The starting design is a 65-residue helical minibinder that lies against a bacterial CENP-V/GFA domain-containing protein, mainly along its third helix.

Target sequence: MVRGRCLCGCVRFEAELPPRFVAHCHCVHCTRAHGAGVVTWAGFEAGRFRIVAGGERLSRYRTETEATRSFCGTCGTTLLFESPRWAGEVHVTVANLVDPLGQDPTGHAYADRAPDWCPILDELPRFGGESGMEPLDGEGARE

Starting design: APTAREILDWLKKFIEENKDKKSPDEIEKELEKVYQELKRQGLKDAADIFKFSMHYLVRLLRLAQ

The two are predicted to dock like this:
């Protein structure tokens, strides 16, 4: 079990380990929505996730791609990502977990979109293309 | 060491060969065992590529069911 919270502590959640994945995302929607050069996500099966406090303070923004980005309506902390394309999963920001995941990120999604001012400096595999999930290491020679 | 494309192709083939015989959960459990073996062998780059790609492909399989 891992716990998470927003900055002000009004919204709190729990998720049962293990997550289905842990990954870094560099897409424009993540970097713009979070004011950051990268967002690290842990994806949980929806049945393993619950809001345990402050759900009434959780605000939601529905994107043009039908994704929902959920944030604390009091302090603005971005917390969750959900999408019909990933039905049955809730993606949580790792930065807002207060317990260890026990699982490290395995790669960078949308690495070809990483902003110049926040370059990728580790050796984790990079993925990109239109889906954000196509291997770039096998395609790096084309550039 | 195997390339990211080779790992992805292997995963696609494994899923295709098993999708009519096993549930996505069963397939994921079997793939998790392969991932853990790659880690035990110290093949970190291959293991990371495998884990990242298996989640994506198993998710696509679940959506197709």
């Amino acid at each position: 079990m891992v716990r998470g919270r927003c900055l002000c502590g009004c919204v709190r959640f729990e998720a049962e380990l293990p997550p289905r994945f842990v990954a870094h995302c560099h897409c424009v929607h993540c970097t713009r929505a979070h004011g950051a050069g990268v967002v690290t996500w842990a994806g949980f099966e929806a049945g393993r996730f619950r809001i345990v406090a402050g759900g009434e303070r959780l605000s939601r923004y529905r994107t043009e791609t039908e994704a929902t980005r959920s944030f604390c309506g009091t302090c603005g902390t971005t917390l969750l990502f959900e999408s019909p394309r990933w039905a049955g999963e809730v993606h949580v920001t790792v930065a807002n977990l207060v317990d260890p995941l026990g699982q490290d990120p395995t790669g960078h999604a949308y690495a070809d979109r990483a902003p110049d001012w926040c370059p990728i400096l580790d050796e984790l595999p990079r993925f990109g293309g239109e889906s954000g999930m196509e291997p770039l290491d096998g395609e790096g020679a084309r550039e | 060491a195997p390339t990211a494309r080779e790992i992805l192709d292997w995963l696609k083939k494994f899923i295709e060969e098993n999708k009519d015989k096993k549930s996505p959960d069963e397939i994921e459990k079997e793939l998790e065992k392969v991932y853990q073996e790659l880690k035990r062998q110290g093949l970190k780059d291959a293991a990371d590529i495998f884990k990242f790609s298996m989640h994506y492909l198993v998710r696509l399989l679940r959506l197709a069911q």

At the centre, binder F52 nestles among target A23, T106 to A109, F127 and M133. On one side, binder D48 and I49 meet target P125; on the other, binder H55 and R59 reach target F21, W86 and E89. The first helix rests A4, R5 and L8 on target P135. All structures and binding changes here come from computation, not laboratory measurement.

The first candidate, R59Q, is predicted to strengthen binding greatly. The arginine forms a salt bridge with target E89 but sits near the positive target R20. Glutamine gives up that bridge while keeping the packing on target W86 and the hydrogen bond to the A87 backbone, and binder H55 now packs against target E89. Relief of charge repulsion may explain the gain. This becomes the working design.

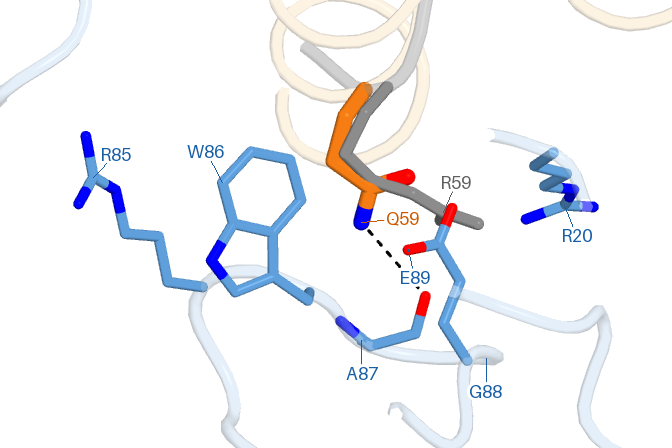
R59Q near target R20, W86, A87 and E89, with the old side chain gray, the new one orange and target residues blue. Throughout, dashed lines are the polar contacts of just the one model drawn; the text follows the consensus of the predictions, so the two can differ.

Reversing two charges with R5E and R62E is predicted to be very damaging. Binder E62 and E28 both pair with target R20, but Q59 loses its backbone hydrogen bond. Binder R5, which in the working design bridges to target D137, becomes an acid beside target E139. These costs may outweigh the new pairings, though the edits cannot be separated.

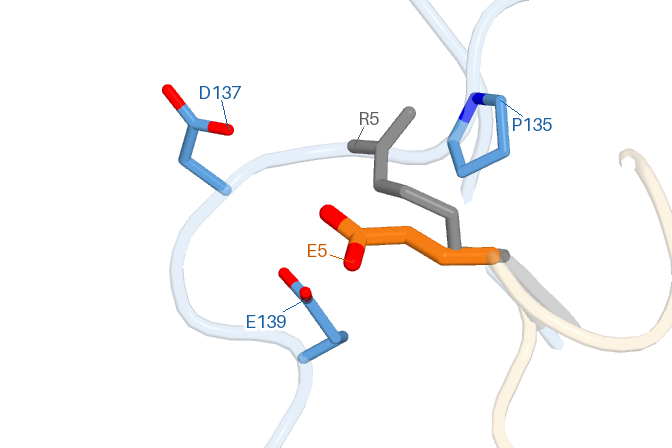
R5E beside target P135, D137 and E139.

R5D alone is predicted to weaken binding sharply. It removes the arginine paired with target D137, and an acid plausibly suits this acidic loop poorly, but the candidate cannot be placed reliably enough to read new contacts.

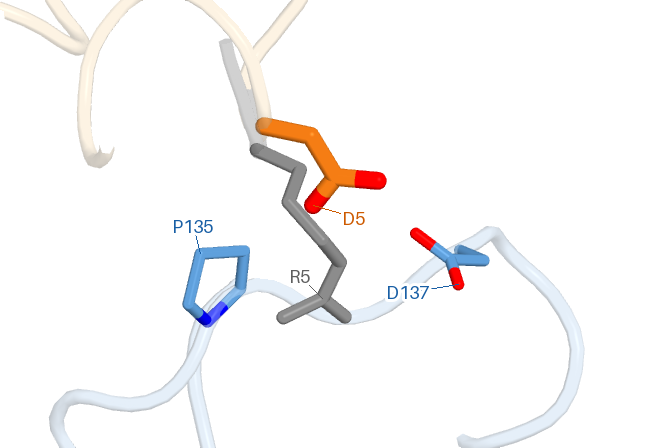
R5D laid onto the earlier design's pose, with target P135 and D137.

The next candidate carries F52Y and is predicted to be very harmful. The binder's phenylalanine fits among target A23, A109, F127 and their neighbours, where an added hydroxyl may be hard to accommodate. Where the tyrosine would sit is uncertain.

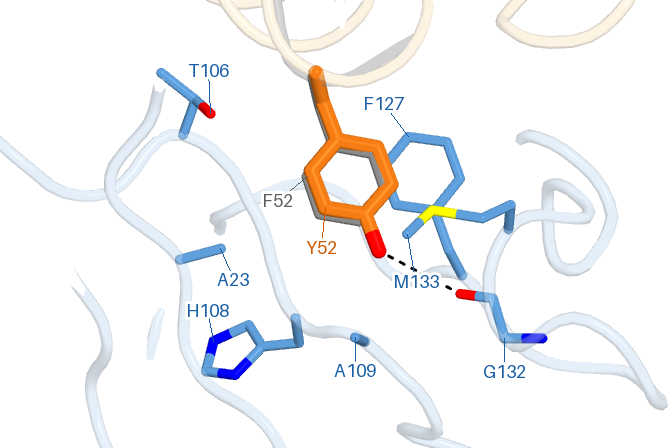
F52Y among target A23, A109, F127 and M133.

E28V, in the second helix, is predicted to weaken binding greatly. The glutamate only grazes target R20, and the variant has no dependable placement, so the contacts do not explain so large a loss.

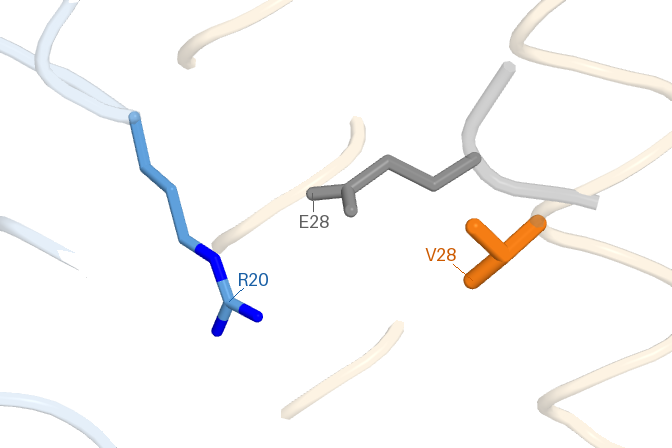
E28V near target R20.

Together, R5V and K51Q are predicted to be harmful. Binder Q51 exchanges packing on target T106 for hydrogen bonds to T106 and the R20 backbone, while V5 loses the salt bridge to target D137 and finds no lasting partner. The lost bridge may matter more than the new bonds, but either edit could be responsible.

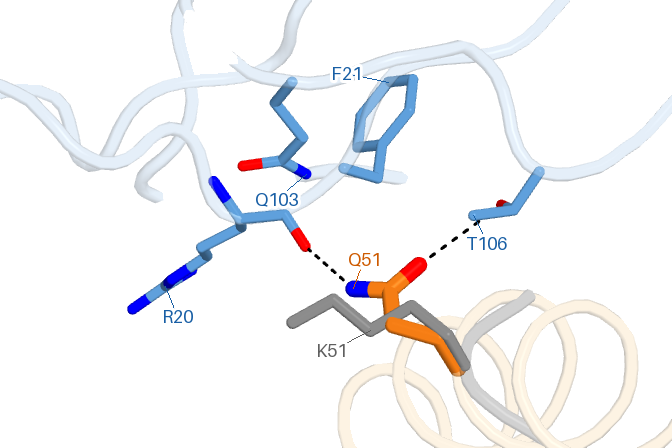
K51Q with target R20, F21, Q103 and T106.

T3S, just before the first helix, is predicted to be helpful. Neither side chain holds a steady contact with the target here, although binder Q59 gains a hydrogen bond to the backbone of target R85. The effect may be indirect. S3 joins Q59 in the working design.

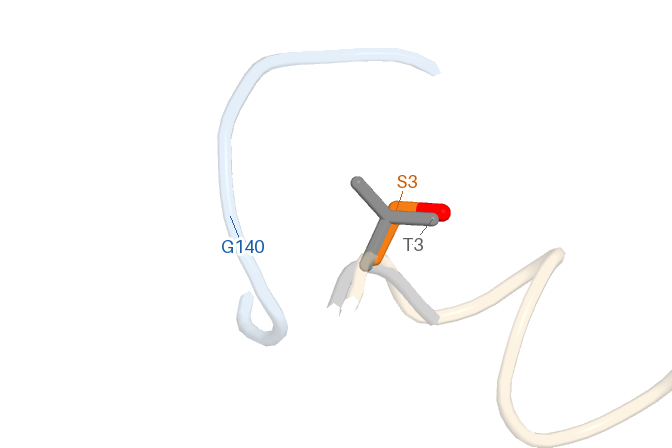
T3S with target G140.

A candidate combining D45Y and D48N is predicted to strengthen binding. Binder D45 hardly reaches target P125, whereas tyrosine packs against it, and N48 keeps the aspartate's contacts with target T106 and P125. Aromatic rings sit well on proline, and shedding negative charge may suit this acidic part of the target. Both edits are carried forward, their separate shares unknown.

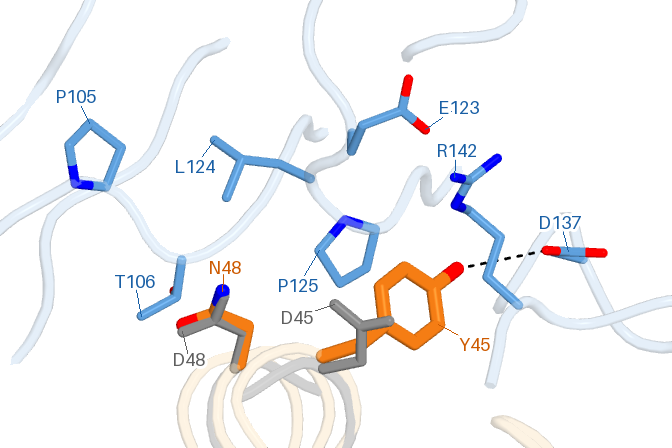
D45Y and D48N with target T106, E123, P125 and D137.

Pairing D25M with F52Y is predicted to be highly damaging. Binder position 25 loses its faint contact with target R20. Y52 hydrogen-bonds to the backbone of target G132 but no longer packs on H108, and new salt bridges from binder R5 and E28 to target E134 and R20 do not compensate. Given its earlier result alone, F52Y is the likelier cause.

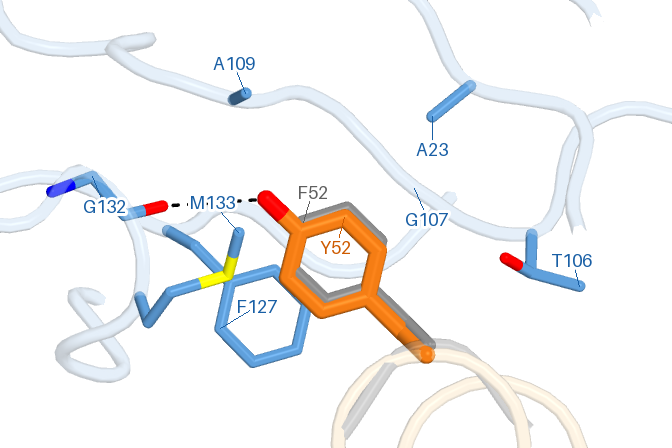
F52Y with target A23, F127, G132 and M133.

D25G with Q59M is predicted to be harmless, with no clear gain. Glycine drops the glancing contact with target R20. Methionine trades hydrogen bonds to the target backbone at R85 and A87 for packing on E89, while staying on W86. The trade may be roughly even, or the edits may offset each other. Neither is kept.

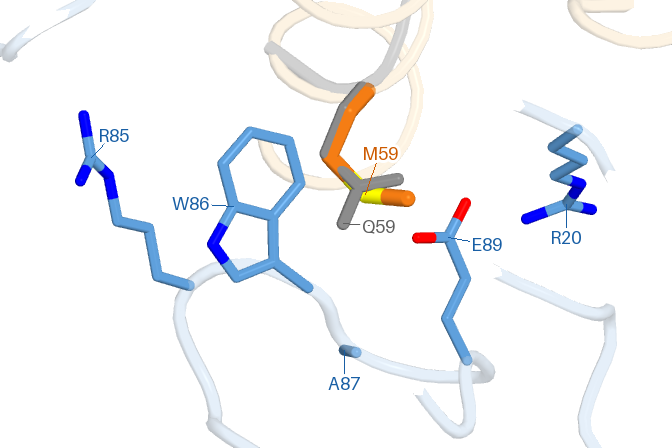
Q59M beside target R85, W86, A87 and E89.

L8Y is predicted to be tolerated, leaving binding about the same. The larger ring keeps target P135 and also reaches E134, an extra contact that apparently adds little. The working design retains leucine.

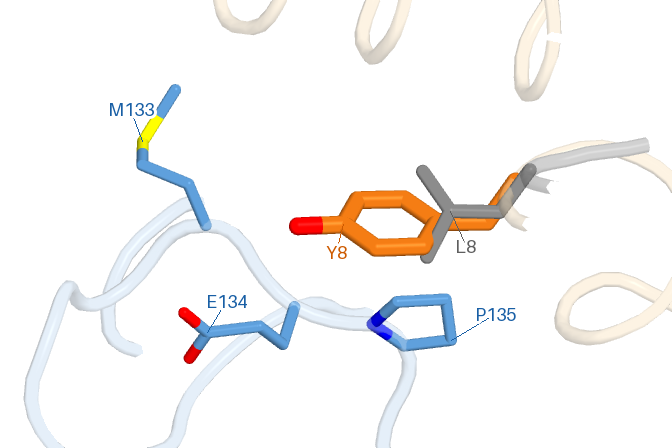
L8Y with target M133, E134 and P135.

Combining I49A with Q59M is predicted to be advantageous. Alanine still touches target P125 but lets go of F127, which binder A4 now meets, while binder R5 settles on target P135. M59 again lies against target W86 and E89. A smaller residue at 49 may let the first helix move closer. The earlier neutral result with Q59M points toward I49A, but no candidate isolates it. Both edits enter the working design.

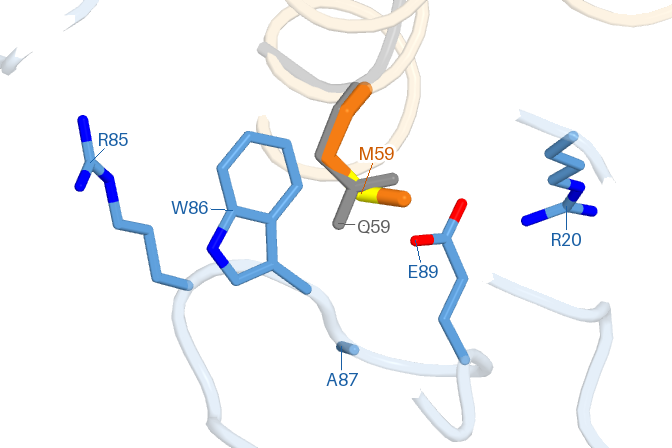
Q59M with target R20, W86 and E89.

With N48Y and F52W, binding is predicted to weaken greatly. Binder Y48 adds contact with target L124, while W52 reaches target F21 but leaves G107, H108 and A109. Binder A4, K51 and H55 also lose packing on target F127, T106 and E89, respectively. The added bulk seems to unseat the binder, though neither edit is tested alone.

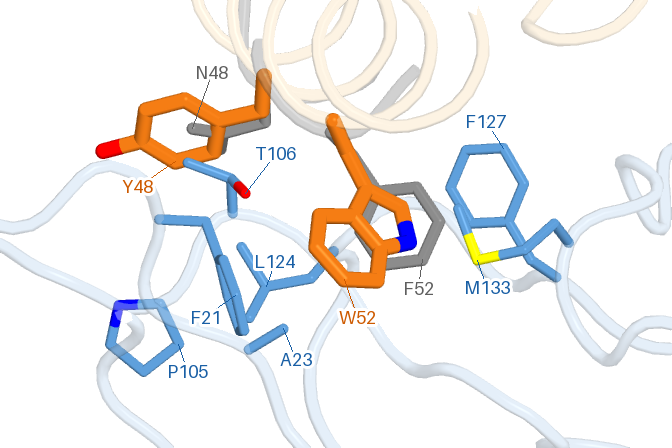
F52W and N48Y with target F21, A23, T106, L124 and F127.

R5I and Y45W together are predicted to make little difference. Binder I5 keeps target P135 and adds G138. W45 swaps the hydrogen bond to target D137 for one to the E123 backbone and spreads along the target's tail, while binder A4 loses target F127. Extra contact with a probably flexible tail may be worth little, and the working design is unchanged.

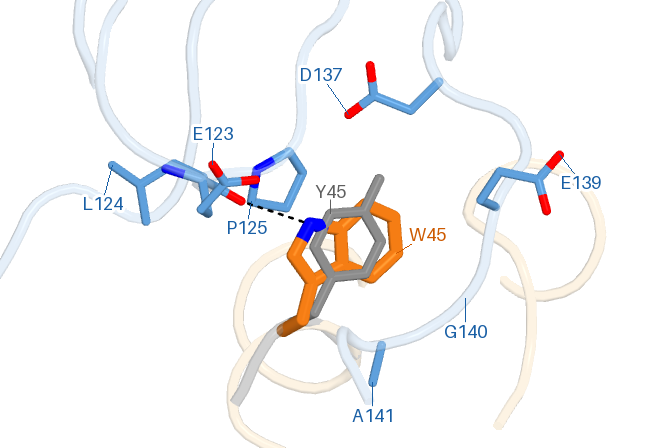
Y45W among target E123, P125, D137, E139 and G140.

The candidate with Y45R and F52L is predicted to be very harmful. Binder R45 gains a salt bridge with target E139 and backbone hydrogen bonds. L52 picks up target F21 but loses H108 and A109, and binder A4 and H55 lose packing on target F127 and E89. Polar gains at the edge may be unable to repay a poorer central fit.

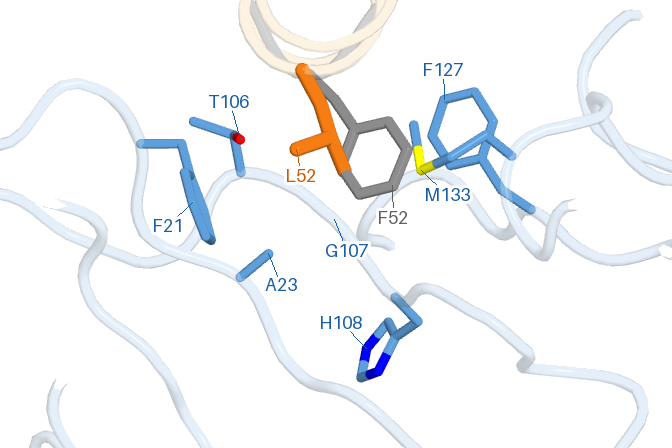
F52L with target F21, A23, H108, F127 and M133.

F52P together with the reversion M59Q is predicted to be severely damaging. Glutamine regains its hydrogen bond to the backbone of target A87, but proline touches only target T106 and F127. Since Q59 served in earlier working designs, suspicion falls on proline, which fills little space and tends to disrupt a helix.

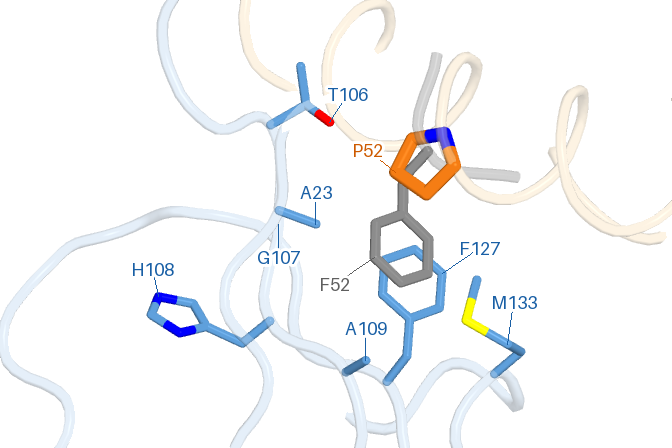
F52P among target A23, T106, A109, F127 and M133.

On its own, F52I is predicted to weaken binding. Isoleucine keeps target G107, F127 and M133 but misses A23, H108 and A109, and binder A4 slips off target F127. Hydrophobicity alone seems insufficient without the ring's reach and flat shape, so F52 stays.

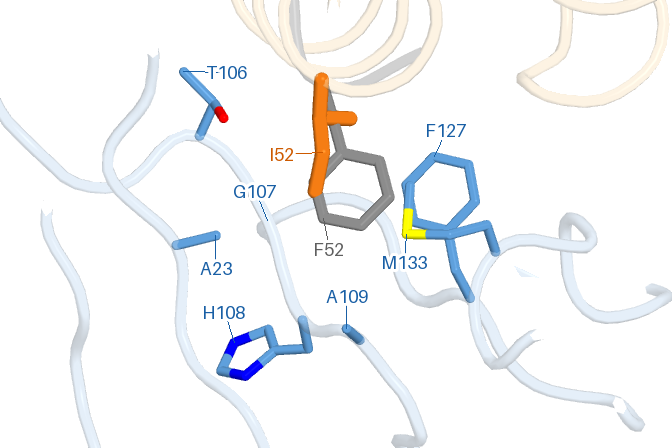
F52I with target A23, G107, H108, A109, F127 and M133.

The best design overall carries T3S, D45Y, D48N, I49A and R59M. It is predicted to bind far more strongly than the start, with a confidently modelled interface.

Final design: APSAREILDWLKKFIEENKDKKSPDEIEKELEKVYQELKRQGLKYAANAFKFSMHYLVMLLRLAQ

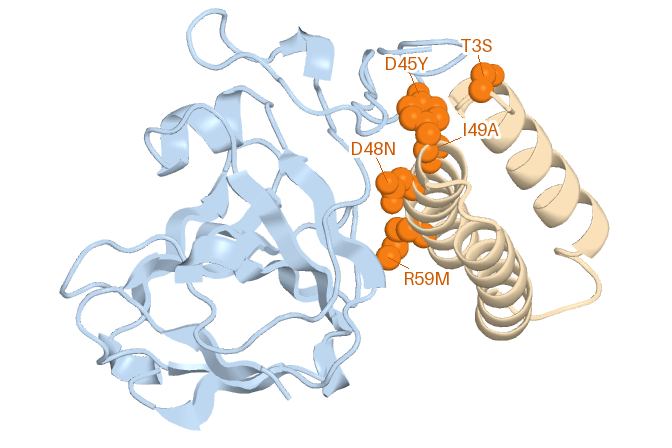
The final complex, with the target pale blue, the binder pale orange and side chains that differ from the start as orange spheres.

Against this target, the predictions favor a binder helix anchored by phenylalanine at 52, set among target A23, G107 to A109, F127 and M133. Every candidate replacing it fares worse, whether the substitute is larger, smaller or more polar. Near target W86 and E89, they favor an uncharged glutamine or methionine at binder 59 over arginine, alongside the unvaried H55 and Y56. Around target P125, the preferred binder combination is an aromatic residue at 45, a neutral amide at 48 and a small side chain at 49, although all three come from paired edits.

The first helix supports this face by resting on target P135, with leucine or tyrosine at binder 8 and serine preferred at nearby 3. Binder position 5 takes arginine, or isoleucine in the company of W45, whereas acids there are disfavored. The predictions also argue against valine at binder 28, and against trading the central fit for extra salt bridges or hydrogen bonds at the rim.